The target is a bacterial DNA-binding protein of the YbaB/EbfC family. The site in question spans helix, strand and loop, and it mixes oily side chains with charged ones. That poses a chemical problem: covering nonpolar surface is rewarding, but taking water away from a charge is costly unless a partner replaces it.

Target sequence: MSDFDELGNRLRAISEELAEVSARLQSTAEAAQGRDFRAADPDGRAEVVVDGRPRVVELNLRPDALRSGPEELDRLLTGLLNDGLTQARAATRQAMLEALPEQIRDEVAR

Starting binder, a 69-residue minibinder: MSEREESLEALARALGDEGLRRELEEMSPERARRVIRELVEVYARLERRFPGALEGVRIEPLVEFVRRQ

Backbone model:
Amino acid sequence: MSDFDELGNRLRAISEELAEVSARLQSTAEAAQGRDFRAADPDGRAEVVVDGRPRVVELNLRPDALRSGPEELDRLLTGLLNDGLTQARAATRQAMLEALPEQIRDEVAR
Amino acid sequence: MSEREESLEALARALGDEGLRRELEEMSPERARRVIRELVEVYARLERRFPGALEGVRIEPLVEFVRRQ
Repeated sequence: MSDFDELGNRLRAISEELAEVSARLQSTAEAAQGRDFRAADPDGRAEVVVDGRPRVVELNLRPDALRSGPEELDRLLTGLLNDGLTQARAATRQAMLEALPEQIRDEVAR
Repeated sequence: MSEREESLEALARALGDEGLRRELEEMSPERARRVIRELVEVYARLERRFPGALEGVRIEPLVEFVRRQ
């Protein structure tokens, strides 16, 4: 068996391993995209729901949120959007880290 | 369907909150128009601050309502 044939066999094995990791990461990413993350004002004036893409999929607003005018509404919704988007990004990152092989996971977590 | 009812339906659809629609129906037409204008302005600011995050929220009917005022 030539050295070239042995190299081809090694490259094929590596390629198969990478394909398996890639498929697992793809499945993990798709599952994360289906999750919902909620951020709500404690007084119940507003609620934001974000998915794992992340995109806002629901924005619930009561007129009570308008009593202090548009500047206070802007602050309220900005805070809820930041909270919801942060939750979504963190959950997606955590899921992707858990899907990585242990050897790679330690390097990324560093 | 009146212009106000059409606008409230568009707002409820855009925000997904029937409670908000109901409260707007109880307001005077002048107050409801102001509230809708303020909502449109806040949405525009949020869209600039979080580009693409609000793509699923359609506000074109509310913008049309405000423009007719």

The structures and binding effects described here may be plausible, but they are only predictions, and none has been measured. Each variant makes substitutions in the binder and is compared with the reference, the best design up to that point.

## Variant 1: positions 16 and 49

Problem: The starting binder has no reliable placement on the target, so no contacts can be assigned. What happens with Gly16 to His in a loop and Arg49 to His in helix 3?

Solution: The variant is expected to be a weaker binder, and the reference stays. Its placement is still uncertain, so contacts cannot explain the result.

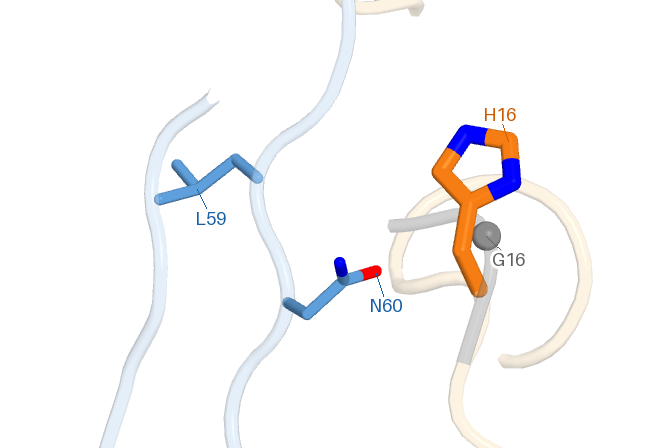
Gly16 to His near target Leu59 and Asn60, with the old side chain in gray, the new one in orange and target residues in blue. Throughout, dashed lines are the polar contacts of just the one model drawn; the discussion ignores those that don't recur across predictions.

## Variant 2: position 15

Problem: Binder Leu15, in helix 1, likewise has no known partner. What does Leu15 to Phe do?

Solution: A stronger binder is expected, and Phe15 is carried forward. The binder now has a defined pose, with the ring against target Leu59 and Leu61. A broad aromatic side chain probably covers these leucines well enough to anchor it.

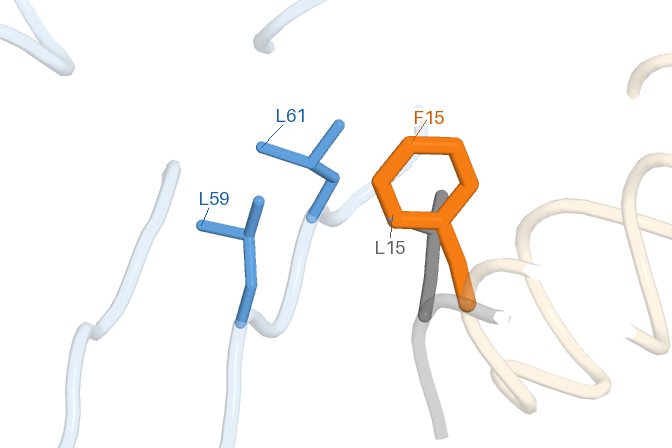
Leu15 to Phe, with target Leu59 and Leu61.

## Variant 3: position 57

Problem: Binder Val57, in a loop, only grazes target Val56 and Leu59. How does Val57 to Ile fare?

Solution: This is expected to be a stronger binder and becomes the reference. Ile57 rests against target Val56, its extra carbon probably making a snugger nonpolar fit. The gain comes even though binder Glu23 loses a salt bridge to target Arg67.

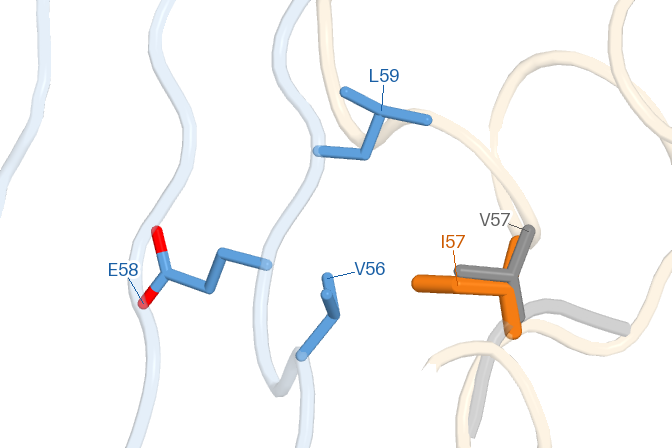
Val57 to Ile, with target Val56, Glu58 and Leu59.

## Variant 4: positions 15 and 42

Problem: Binder Phe15 touches target Leu59 and Leu61, while binder Val42, in helix 3, meets target Pro70, Leu73 and Asp74. What follows from Phe15 to Leu together with Val42 to Ile?

Solution: The pair is expected to give a weaker binder and is set aside. Ile42 keeps the same partners, but Leu15 reaches only Leu59. Binder Asp17 loses target Leu61, and binder Arg45 loses its salt bridge to target Glu71, although the bridge from binder Glu23 to target Arg67 returns. Poorer coverage of Leu61 is a plausible cause, but neither substitution is isolated here.

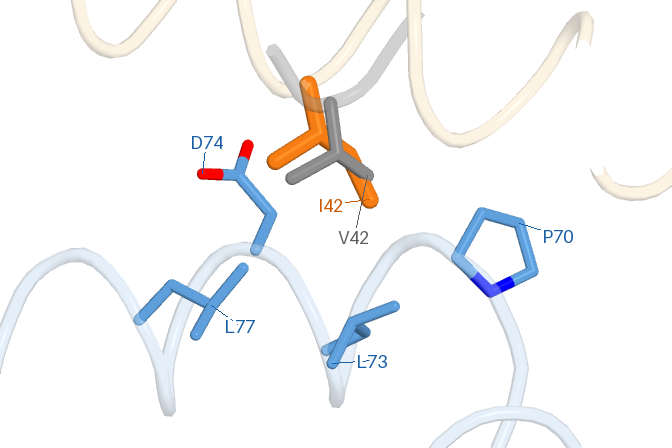
Val42 to Ile, with target Pro70, Leu73, Asp74 and Leu77.

## Variant 5: positions 11 and 38

Problem: Binder Leu11, in helix 1, has no lasting contact with the target, and binder Glu38, in helix 3, lies against target Pro70. What comes of Leu11 to Val with Glu38 to Gln?

Solution: Both are kept, as the variant is expected to be a stronger binder. Val11 still has no steady partner, Gln38 still meets Pro70, and binder Val42 loses touch with target Asp74. These contacts do not explain the gain. Removing a negative charge near an acidic target helix may help, but the credit cannot be divided.

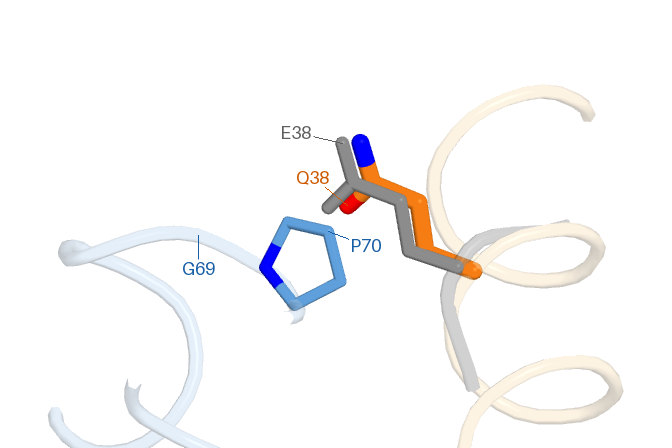
Glu38 to Gln, with target Gly69 and Pro70.

## Variant 6: position 55

Problem: The binder's loop residue Glu55 forms a salt bridge with the target's Arg55. What is the effect of Glu55 to Trp?

Solution: A much weaker binder is expected, so Glu55 stays. Trp55 lies against the arginine, but the salt bridge is gone. Aromatic rings can pair well with arginine, yet here the ring seems a poor replacement for an opposite charge.

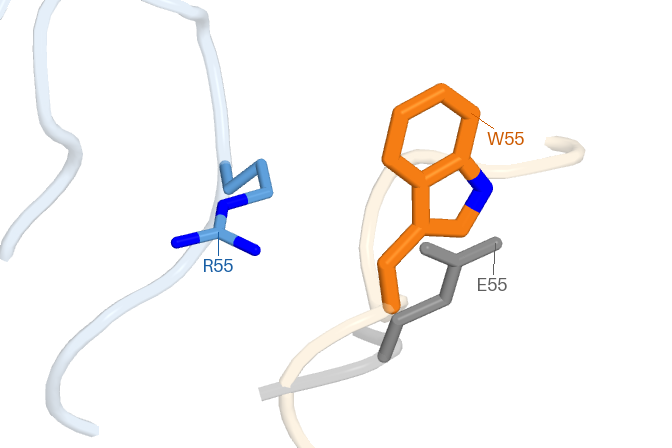
Binder Glu55 to Trp, with target Arg55.

## Variant 7: position 50

Problem: Binder Phe50, in the loop after helix 3, sits against target Thr78, Leu81, Asn82 and Leu85. How does Phe50 to Val compare?

Solution: The variant is expected to be a far weaker binder and is dropped. It no longer settles into a dependable pose. Valine is nonpolar too, but probably too small to span this stretch of target helix.

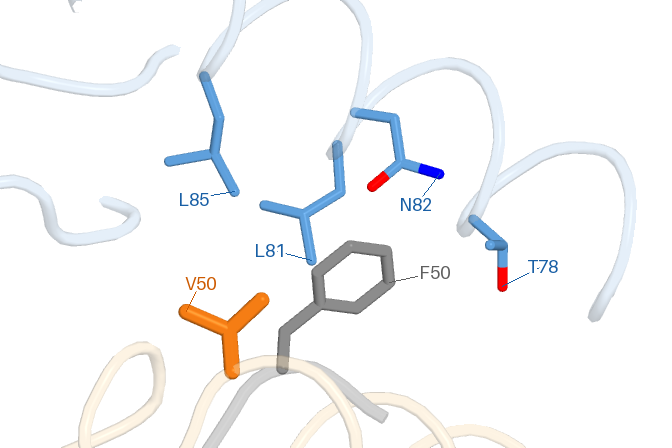
Phe50 to Val, with target Thr78, Leu81, Asn82 and Leu85.

## Variant 8: positions 20 and 49

Problem: Binder Leu20, in helix 2, touches target Leu66. Binder Arg49 makes a salt bridge with target Asp74 and a hydrogen bond to target Thr78. What happens with Leu20 to Ser and Arg49 to Val?

Solution: The reference holds, since this is expected to be a much weaker binder. Its placement becomes uncertain. Serine offers little to a leucine, and valine can make neither of arginine's polar bonds, so either loss or both could be responsible.

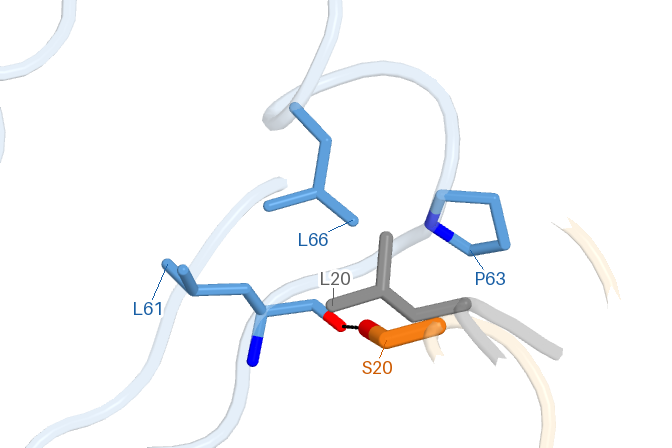
Leu20 to Ser, with target Leu61, Pro63 and Leu66.

## Variant 9: position 20

Problem: In the reference, binder Leu20 still meets target Leu66. What does Leu20 to Ala do on its own?

Solution: It is expected to make a weaker binder, and Leu20 remains. Ala20 merely brushes target Leu61 and misses Leu66, while binder Val42 regains target Asp74. Alanine suits a helix, so lost nonpolar bulk is the likelier cause.

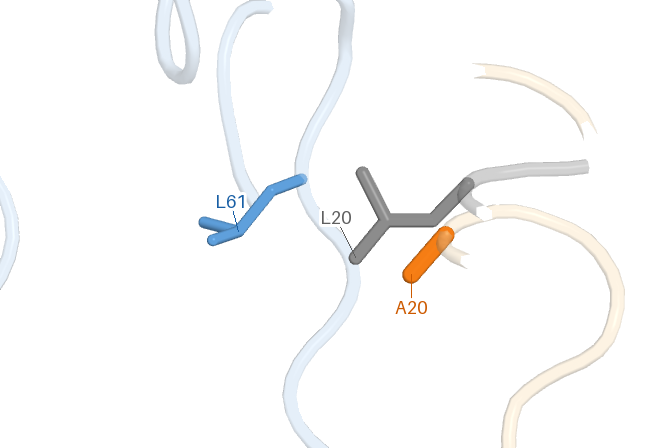
Leu20 to Ala, with target Leu61 and the old binder laid onto the new pose.

## Variant 10: positions 46 and 52

Problem: Binder Leu46, in helix 3, rests on target Leu77 and Thr78, and the binder's loop residue Gly52 skims target Arg55. What results from Leu46 to Arg with Gly52 to Asp?

Solution: A far weaker binder is expected, and neither is kept. No reliable pose remains. Arginine may force a charge onto nonpolar surface, and aspartate may strain a loop that needs glycine's flexibility, but the effects cannot be separated.

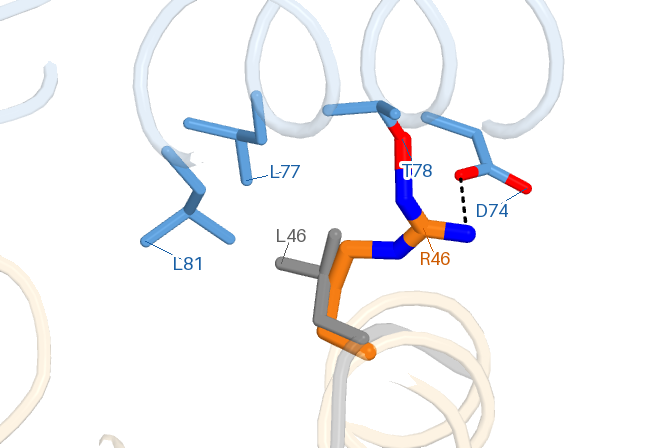
Leu46 to Arg, with target Asp74, Leu77, Thr78 and Leu81.

## Variant 11: position 23

Problem: Binder Glu23, in helix 2, lies against target Pro63. How does Glu23 to Met fare?

Solution: The variant is expected to be a stronger binder and takes over as the reference. Met23 keeps the Pro63 contact, and binder Val42 again meets target Asp74. Methionine offers similar reach without a charge, which probably suits proline's nonpolar ring.

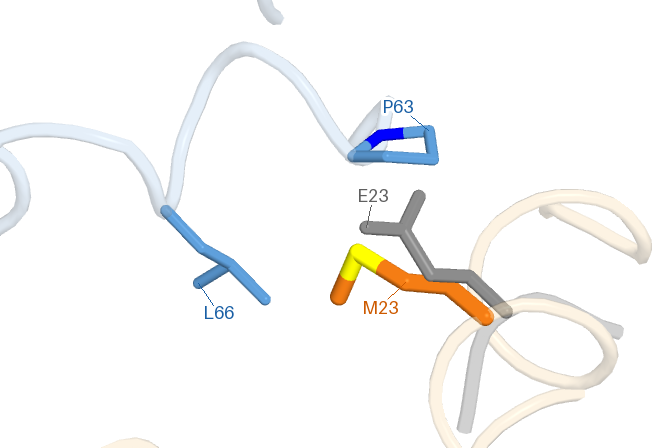
Glu23 to Met, with target Pro63 and Leu66.

## Variant 12: position 20

Problem: Binder Leu20 touches target Leu66, now with Met23 a helical turn away. What does Leu20 to Val bring?

Solution: This is expected to be a weaker binder, so leucine stays. Yet Val20 touches target Leu61, Arg62, Pro63 and Leu66, and binder Met23 and Leu39 also reach Leu66. A wider set of contacts need not mean a better fit. As with alanine, lost bulk may matter, and valine is also less comfortable in a helix.

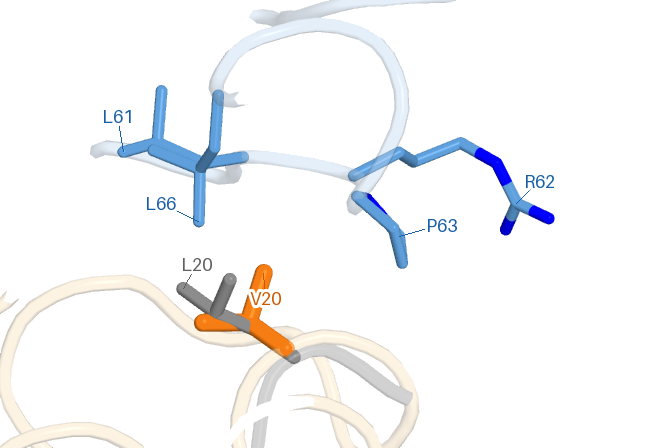
Leu20 to Val, with target Leu61, Arg62, Pro63 and Leu66.

## Variant 13: position 23

Problem: Binder Met23 sits against target Pro63. What is the effect of Met23 to Val?

Solution: Met23 is retained, because the variant is expected to be a much weaker binder. Val23 still touches Pro63, and binder Val35 gains target Leu66, but binder Asp17 loses target Arg62. Being nonpolar is apparently not enough: a short, branched side chain may shift or destabilize helix 2.

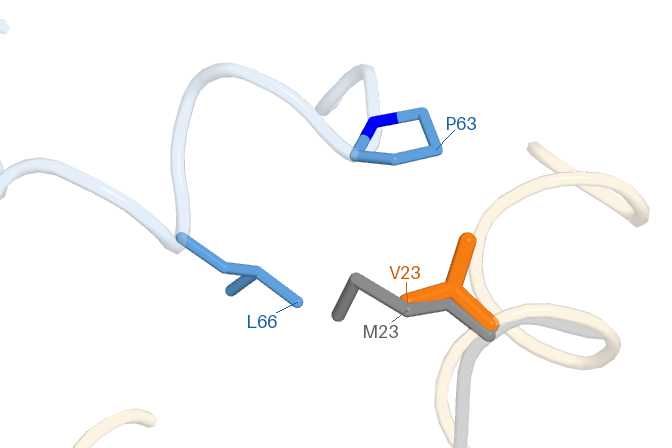
Met23 to Val, with target Pro63 and Leu66.

## Variant 14: position 17

Problem: Binder Asp17, in the loop between helices 1 and 2, contacts target Leu61 and Arg62. What happens with Asp17 to Ile?

Solution: A far weaker binder is expected, leaving the reference unchanged. Ile17 keeps only Leu61. Binder Phe15 loses both its side-chain contact and its backbone hydrogen bond with target Leu61, and binder Leu20 loses target Leu66. Binder Met23 and Leu39 pick up Leu66, and binder Gln38 meets target Gly69, evidently without compensating. Aspartate may shape this loop while complementing the nearby arginine.

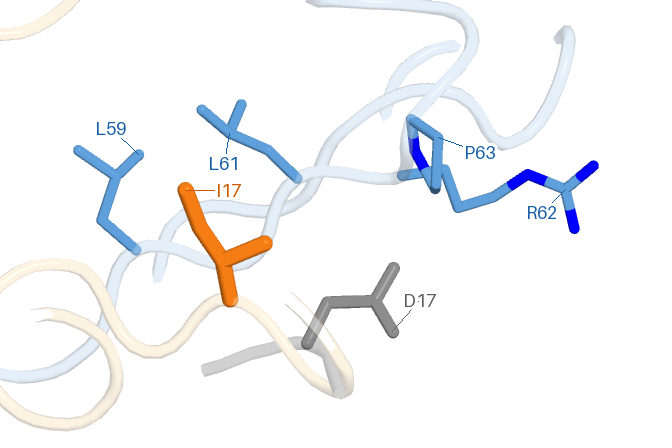
Asp17 to Ile, with target Leu59, Leu61, Arg62 and Pro63.

## Variant 15: position 54

Problem: The binder's loop residue Leu54 nestles against target Val56 and Leu81. How does Leu54 to Tyr compare?

Solution: The variant is expected to be a much weaker binder and is not kept. Its position on the target becomes unclear. Tyrosine's rigid ring and polar hydroxyl may not fit this nonpolar space.

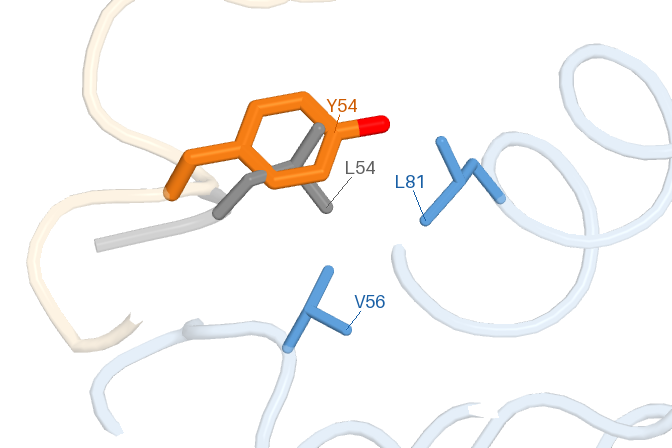
Leu54 to Tyr, with target Val56 and Leu81.

## Variant 16: position 15

Problem: Binder Phe15 covers target Leu59 and Leu61, and its backbone hydrogen-bonds to that of Leu61. What does Phe15 to Leu do alone?

Solution: It is expected to yield a far weaker binder, so Phe15 stays. Leu15 has no lasting target contact, and binder Asp17, Leu20 and Leu54 lose target Arg62, Leu66 and Leu81, respectively. Binder Met23 and Val35 gain target Leu66, and binder Gln38 gains target Gly69. Such widespread shifts suggest that the ring holds the whole binder in register.

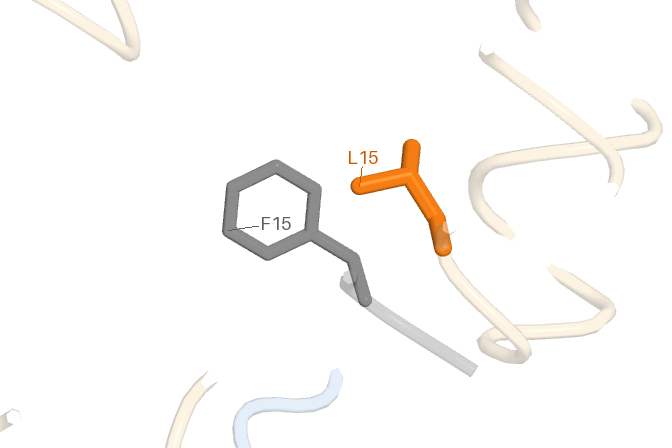
Phe15 to Leu, with the old binder laid onto the new pose and no target residue close enough to be drawn.

## What the predictions favor

The best design is variant 11, which carries Leu11 to Val, Leu15 to Phe, Glu23 to Met, Glu38 to Gln and Val57 to Ile. It has a confidently modelled interface and is expected to be a much stronger binder than the start.

Its sequence: MSEREESLEAVARAFGDEGLRRMLEEMSPERARRVIRQLVEVYARLERRFPGALEGIRIEPLVEFVRRQ

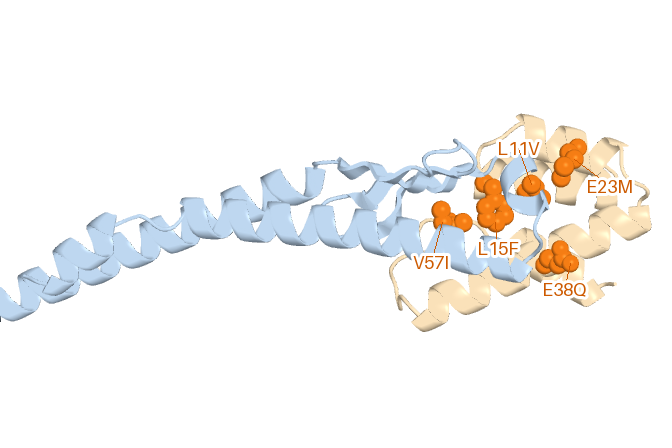
The whole final complex, with the target in pale blue, the binder in pale orange and the side chains that differ from the start as orange spheres.

The predictions favor aromatic anchors at binder positions 15 and 50, the first over target Leu59 and Leu61 and the second along the target helix from Thr78 to Leu85. Around them, they favor nonpolar side chains of the proper shape: Leu20 against target Leu66, Met23 against target Pro63, and Leu54 and Ile57 against target Val56. Binder Gln38, Val42 and Leu46 line the target helix from Pro70 to Leu81, though none was changed alone.

Charges are favored where they have partners, with binder Glu55 at target Arg55 and binder Asp17 beside target Arg62. In the model, binder Arg45 also bridges to target Glu71 and Asp74, and binder Arg49 to Asp74, though their individual worth is untested.

The predictions argue against shrinking the anchors, shortening positions 20 or 23, placing tyrosine at 54, or trading the acids at 17 and 55 for bulky nonpolar residues. They favor a side chain that fits its patch of target over one that simply touches more of it.